Minibinder variants against an sn-glycerol-3-phosphate transporter

The target was an sn-glycerol-3-phosphate transporter from Gammaproteobacteria, possibly a single domain of it. The site was a largely hydrophobic surface of β-strands, bordered by loops and a helical stretch carrying arginines and tyrosines.

Target sequence: MRIVQYGIYGLLIGNLTLANAQASELEDFRVQVQTSLWTTHFNPKPEHNNDQNLIGIEIYGKRLPSSRYQRYNDAFNYARPLAGAAWFRNSFGQKSLYAYGGVRQNLIRYGDVQTYGKLTAGFIHGYRGEYEDKIPFNQLGIAPAILPMLGAQYQRSFAELTLFGVSGVMLTVGLTF

Starting minibinder, 73 residues: SIKEASKAFLKMLRHILRQAKEASGVLLEKIEEARQQGLDPKIADQMIETVRNFKLFIEQMIEDTDEELEALN

The two are predicted to dock like this:
Amino acid sequence: MRIVQYGIYGLLIGNLTLANAQASELEDFRVQVQTSLWTTHFNPKPEHNNDQNLIGIEIYGKRLPSSRYQRYNDAFNYARPLAGAAWFRNSFGQKSLYAYGGVRQNLIRYGDVQTYGKLTAGFIHGYRGEYEDKIPFNQLGIAPAILPMLGAQYQRSFAELTLFGVSGVMLTVGLTF
Amino acid sequence: SIKEASKAFLKMLRHILRQAKEASGVLLEKIEEARQQGLDPKIADQMIETVRNFKLFIEQMIEDTDEELEALN
């Protein structure tokens, strides 16, 4: 797999879009859009789909009162609620939609780079064919999902890793507005 | 019932959070491998600190989830 090569292409695309947009502060954005760069599995198998083709959008609310996470007592130690949707191909190549709500918690800030954790929960709807029995509790191809993410934001650009349990990770990149 | 649905969601959340905690360990191992392959030690240290910080966030969420499950009994 060419993880480094795909990472380089993502950085180049992100830099080009950043050059054409006005900078947003790390705290005042309301919308973000993203696309996947690559997925890797910790224990890869030949049948795994590593091409997710994800396009996603999220909207963010106001800072929540008092954070439960108390690692750092500074102006950036807070969380924001969000709602979002992502269109992608799952690990079996099936078209899927993830509709979700969640929270983004700021972590350590290194200069102008804000690191953060994110936890989302919602429902995935996808093609049901021969893989239906792997989705619990539905005949409509809808399953509950909870996805944690770890990311970093610089100005209006961000990169984010989505954790699929202990199976693997997906790298996405995007812009805030 | 709403109570039973809430318990099921919280148990699923706890399971996913426990997996995220375990995955954080795998991420730390991958960062150490990158350090051995030439990643700048200062950058590696910042990445490690970030992943440990994320692990603390996950651990707090697990504690909160356990408290909510107990409250539903």

The binder met the site with two helices. Structures were modeled rather than measured, and every binding effect is a prediction. Each candidate was built on and compared with the template, the best design up to that point.

1. With F54M and F57R, the binder was predicted to bind far less avidly. In the template's second helix, F54 lay against target G117, M149, L150 and L163, and F57 against target Y69, Q105 and G117. The candidate had no reliable pose. Removing both rings and bringing charge to a greasy surface probably hurt.

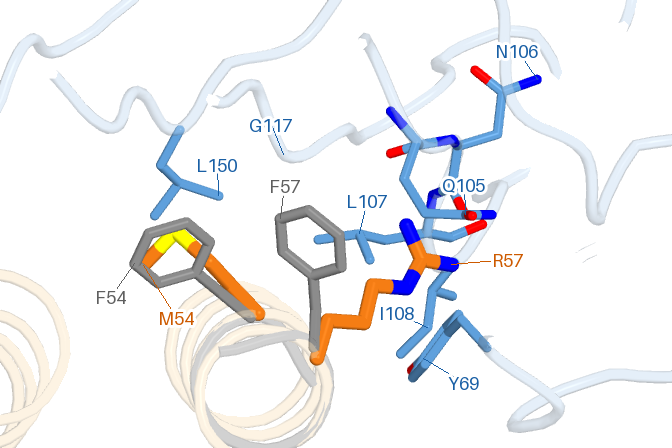
F54M and F57R overlaid on the template's pose near target Y69, Q105, G117 and L150, with old side chains gray, new ones orange and target residues blue. Here and below, any dashes link polar atoms that lie close in one sampled model; a bond that most other predictions lack is treated as absent in the text.

2. Once I16R and F57N were present, the binder's hold was expected to loosen greatly. Binder I16, in the first helix, had touched target I146 and P148, so both helices exchanged a nonpolar contact residue for a polar one. No dependable pose emerged, and the effects could not be separated.

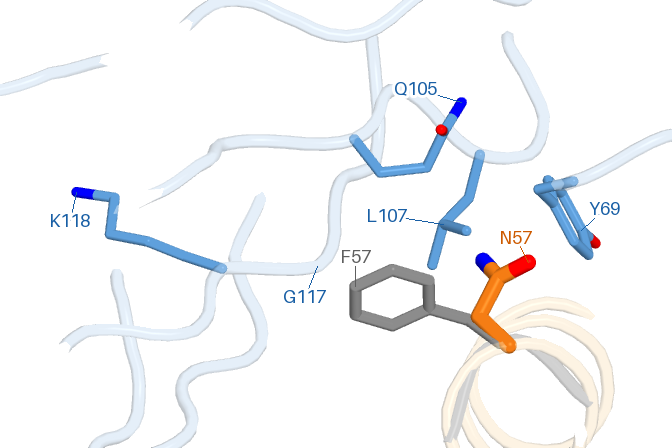
F57N overlaid on the template's pose near target Y69, Q105 and G117.

3. The F54W and L56T candidate was assessed next, and its computed binding was far weaker than the template's. Its placement was uncertain. Binder L56 had made no lasting target contact, so crowding by tryptophan at 54 seemed plausible, although threonine could also have destabilized the helix.

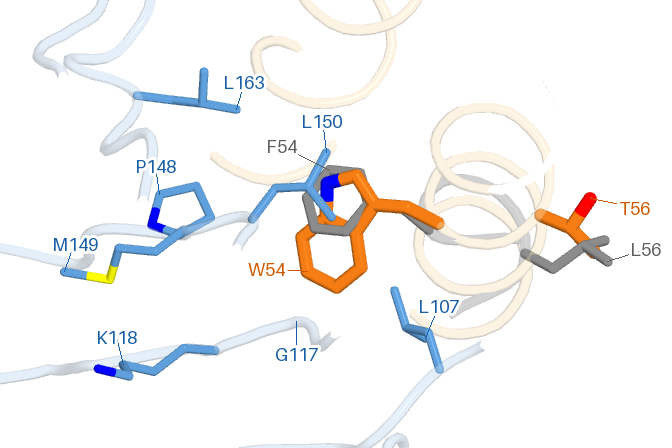
F54W and L56T with target G117, M149, L150 and L163.

4. With M12I and Q19V, modeled binding was much less avid. Binder M12 had rested on target P144, A145 and I146, and Q19 on target G165. The candidate could not be placed reliably. Both replacements are shorter and β-branched, which may have cost reach and helix stability.

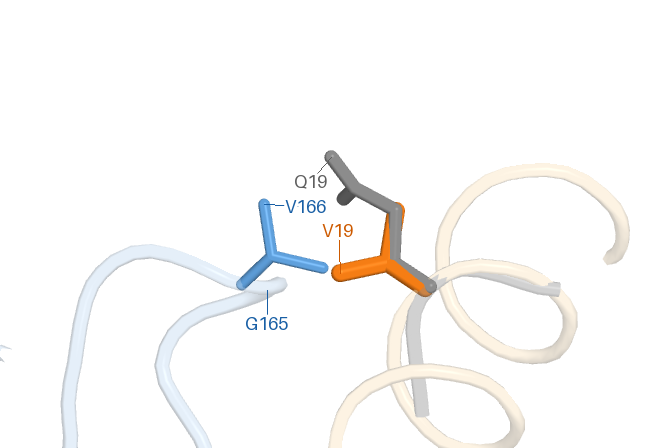
Q19V overlaid on the template's pose beside target G165 and V166.

5. Given L13I and Q19I, the predicted hold loosened sharply. Binder L13 had met target I146, and Q19 target G165, but the new contacts could not be established. Isoleucine keeps leucine's size and hydrophobicity, so any cost at 13 probably came from branching near the backbone.

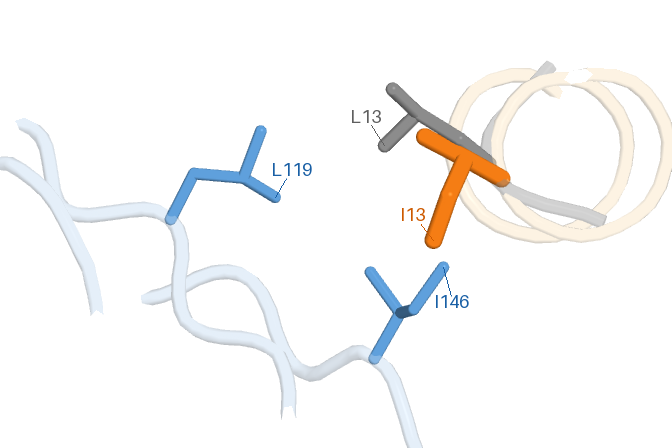
L13I overlaid on the template's pose beside target L119 and I146.

6. For the Q19T and F54Y candidate, predicted binding was far weaker than the template's. There was no trustworthy pose. Tyrosine may have buried an unpaired hydroxyl near target M149 and L150, though the swap beside target G165 could also have contributed.

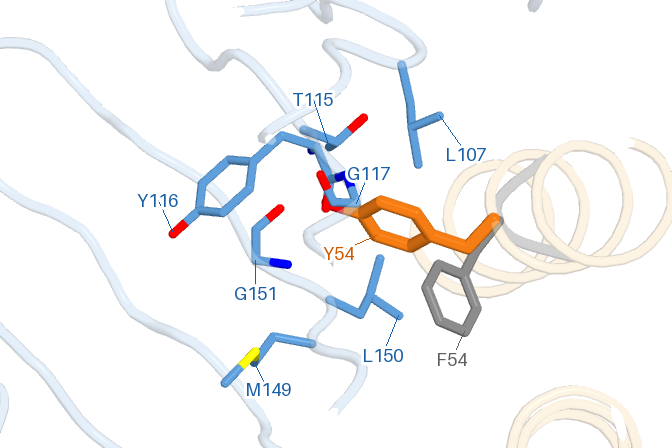
F54Y overlaid on the template's pose among target G117, M149 and L150.

7. With I16E, the binder was predicted to bind more avidly. Glutamate kept isoleucine's contact with target I146 but lost P148, and binder F9 lost its contact with target I146. These losses did not explain the improvement. The candidate became the template.

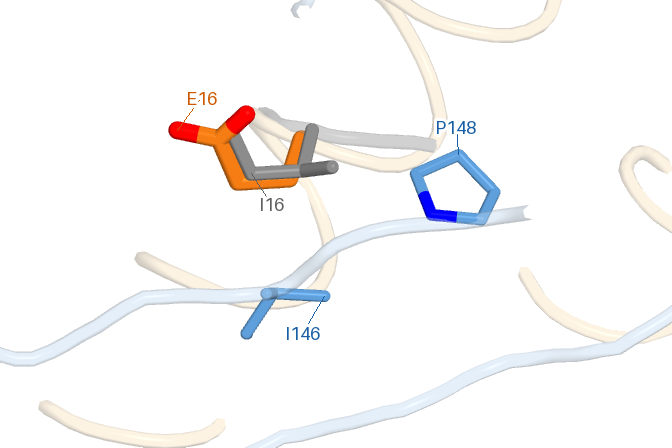
I16E beside target I146 and P148.

8. When E49K and F57I were present, the computed hold loosened greatly. Binder E49 had contacted target I108 and hydrogen-bonded to Y110, whereas lysine only grazed them. Binder I57 touched target Y69 and R71 but left Q105 and G117. Binder L17 also lost target L119, and F54 lost target M149. Reduced strand coverage apparently outweighed the gains, which included a hydrogen bond from binder T50 to target Y110.

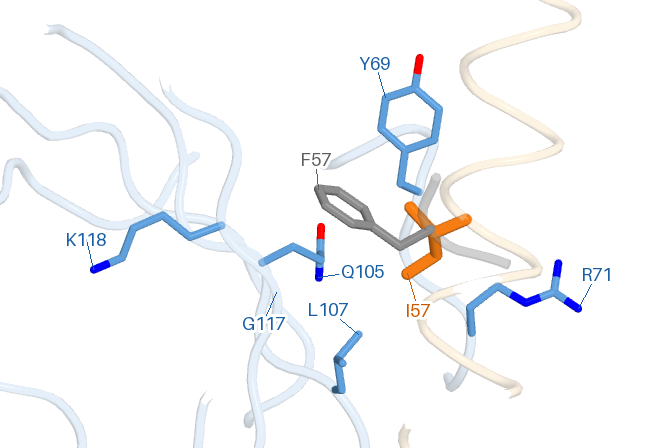
F57I with target Y69, R71, Q105 and G117.

9. The L56Y and F57Y candidate had weaker modeled binding than the template. Binder Y56 leaned on target R71, which leucine had only brushed. Y57 kept target Y69 and Q105, exchanged G117 for L107 and hydrogen-bonded to N77, while binder F54 lost target M149. The new polar bond may not have repaid the altered strand packing.

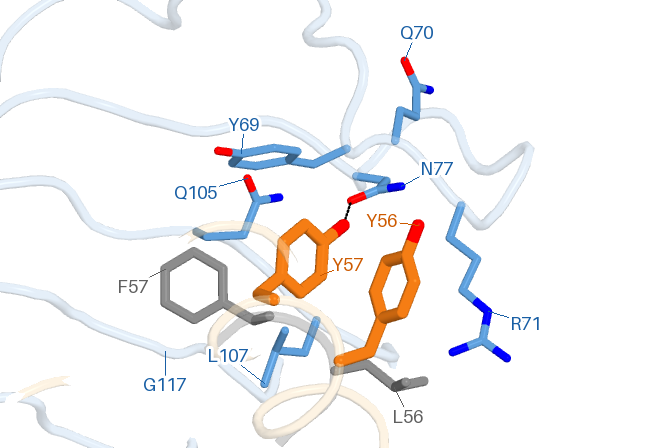
L56Y and F57Y with target Y69, R71, N77 and Q105.

10. With L13I and E22D, the binder was expected to bind less avidly. Binder position 13 still met target I146, but the shorter aspartate at 22 scarcely reached target V166. Lost reach was a plausible cause, though neither swap was tried alone.

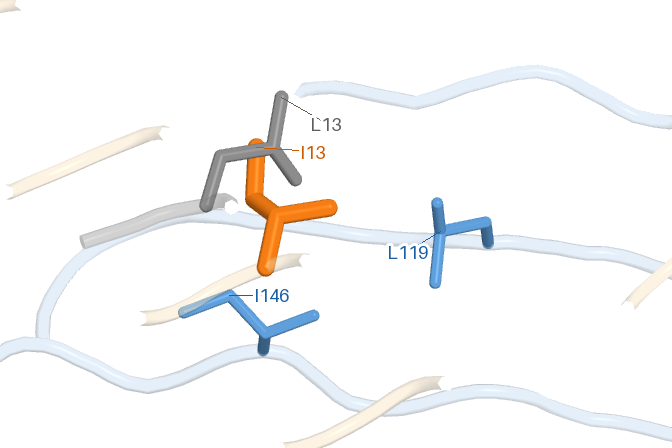
L13I beside target L119 and I146.

11. Once A23E and F57I were in place, the predicted hold became far looser. No reliable pose was found. Binder A23 had sat just within reach of target F42, L163, G165 and V166, a nonpolar patch probably ill suited to glutamate. The ring at 57 was also gone.

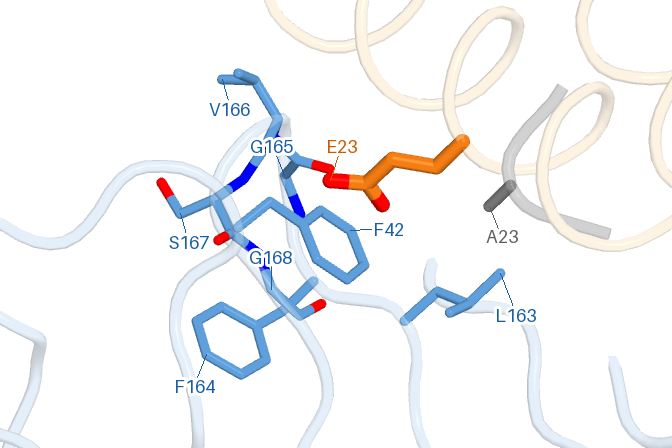
A23E near target F42, L163, G165 and V166.

12. F54A was assessed alone, and computed binding was far weaker than the template's. The binder had no well-defined placement. Alanine presumably could not fill the space over target G117, M149, L150 and L163. Because glycine has no side chain, it leaves a hollow on a sheet that a ring can cover.

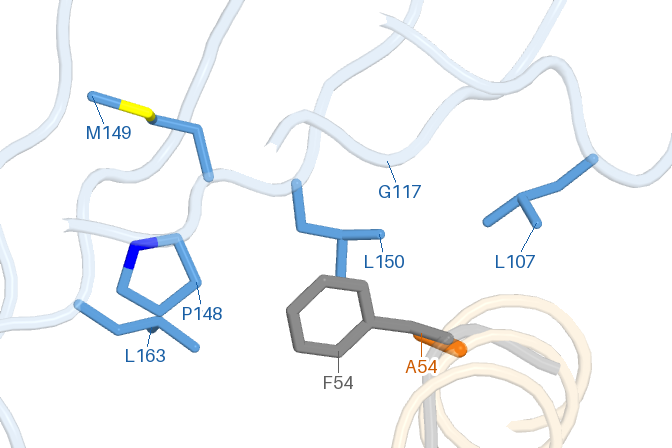
F54A with target G117, M149, L150 and L163.

13. With V26I and M61V, predicted binding was more avid. Binder I26 kept valine's contact with target F42. V61 largely withdrew from target L119, which binder L13 now touched. Either the larger side chain at 26 or repacking around target L119 might have helped. Both swaps joined I16E in the template.

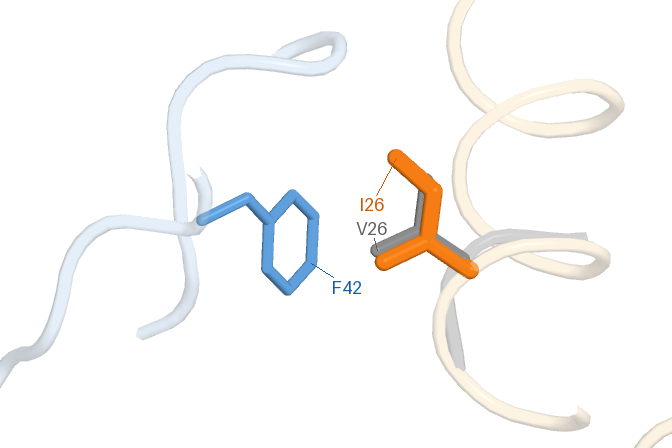
V26I beside target F42.

14. Given Q46R and N53S, the binder's hold was expected to stay about the same. Binder position 46 kept its packing and backbone hydrogen bond with target Y110, and S53 still touched target I108. That continuity probably explained the tolerance, despite some shifts elsewhere. Neither swap was kept.

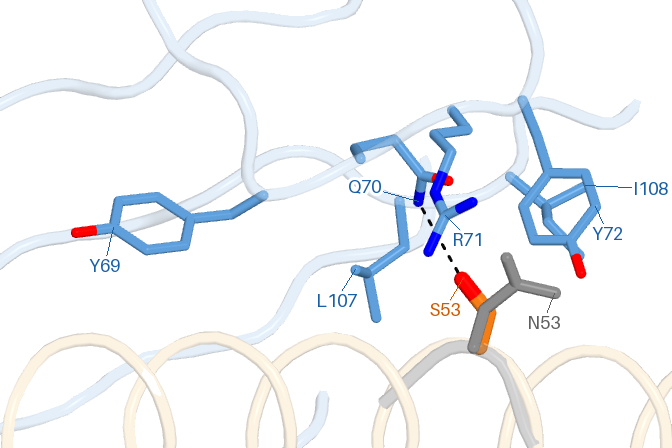
N53S near target R71, L107 and I108.

15. For the E49Y and L56K candidate, modeled binding was roughly on par with the template's. Binder Y49 lay against target I108 and Y110 without glutamate's hydrogen bond, while binder T50 gained one to Y110, perhaps compensating. Position 56 went from skimming target R71 to no persistent contact. The template stayed unchanged.

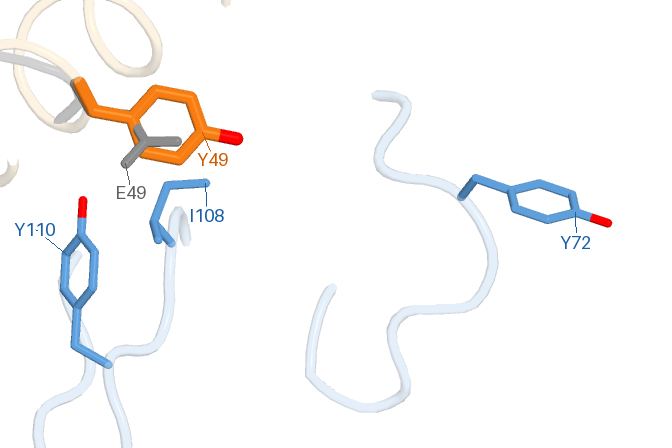
E49Y with target Y72, I108 and Y110.

16. With E16F and N53E, the binder was predicted to bind far less avidly. Binder F16 still met target I146. E53 kept target I108, and its additions included a salt bridge to R71 and hydrogen bonds to Y69 and Y72. However, binder F9, M12 and L13 lost target A121, A145 and L119, respectively. Polar gains at the rim apparently could not offset poorer seating of the first helix.

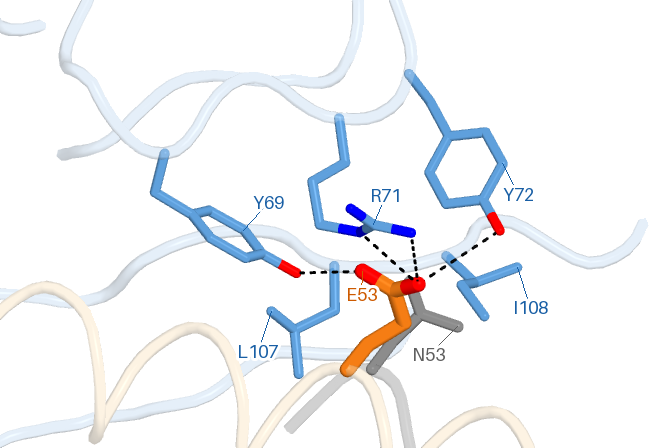
N53E among target Y69, R71, Y72 and I108.

17. When F9I and E16I were present, the computed hold loosened greatly. Restoring binder I16 recovered target P148, but I9 made no stable contact where phenylalanine had reached target A121, and binder Q19 lost target V166. Both swaps may have cost something, since candidate 7 had favored glutamate at 16.

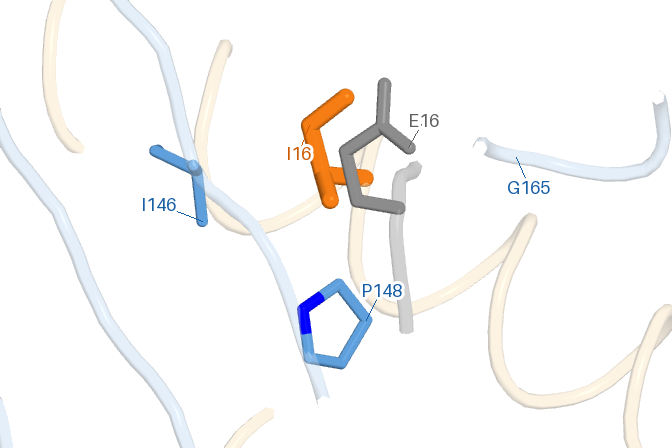
E16I with target I146, P148 and G165.

18. The F57W and Q60L candidate had stronger predicted binding than the template. Binder W57 kept target Q105 and G117 and added Y69, F76, L107 and K118. L60 settled against target Y69, Y72 and F76, whereas glutamine had only grazed R68. Binder T50 gained a hydrogen bond to target Y110, and N53 one to the backbone of target I108. Together the swaps seemed to extend nonpolar packing from the strands to the aromatic rim, and both were kept.

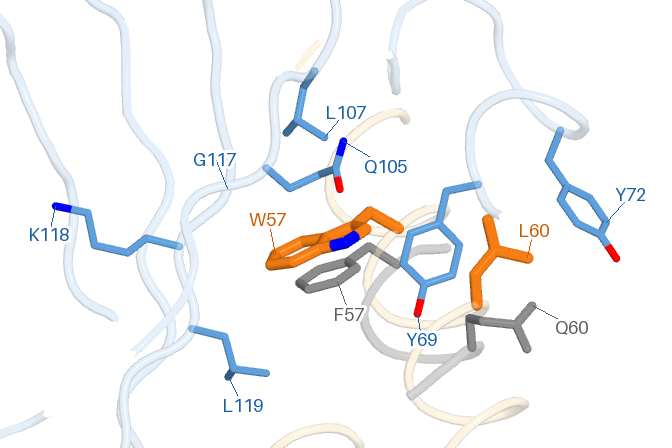
F57W and Q60L with target Y69, Y72, Q105, L107 and G117.

Candidate 18 was the best overall. It carried I16E, V26I, F57W, Q60L and M61V, and its predicted binding was far stronger than the starting design's.

Final sequence: SIKEASKAFLKMLRHELRQAKEASGILLEKIEEARQQGLDPKIADQMIETVRNFKLWIELVIEDTDEELEALN

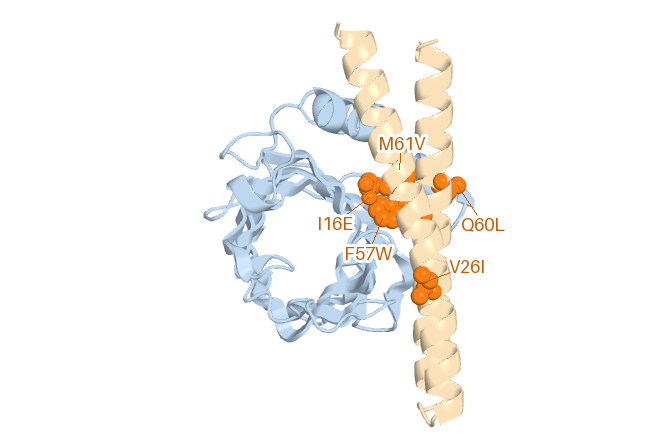
The whole final complex, with the target pale blue, the binder pale orange and side chains that differ from the start as orange spheres.

The predictions favored aromatic rings over the strands around target G117: phenylalanine at binder 54, and tryptophan at 57 paired with leucine at 60 against the aromatic rim. On the binder's first helix, they favored nonpolar F9, M12 and L13 around target I146, yet glutamate over isoleucine at 16. Binder I26, against target F42, was favored together with V61. Binder Q46, E49 and T50 supplied hydrogen bonds at target Y110, and binder D64 a salt bridge to target R68, although positions 46, 49, 53 and 56 tolerated some change.

The predictions most directly disfavored shrinking binder F54. Paired swaps also argued, less decisively, against other replacements at 54, nonaromatic residues at 9 or 57, β-branched residues at 12, 13 or 19, and glutamate at 23. Extra polar bonds did not improve predicted binding when packing on the strands was lost.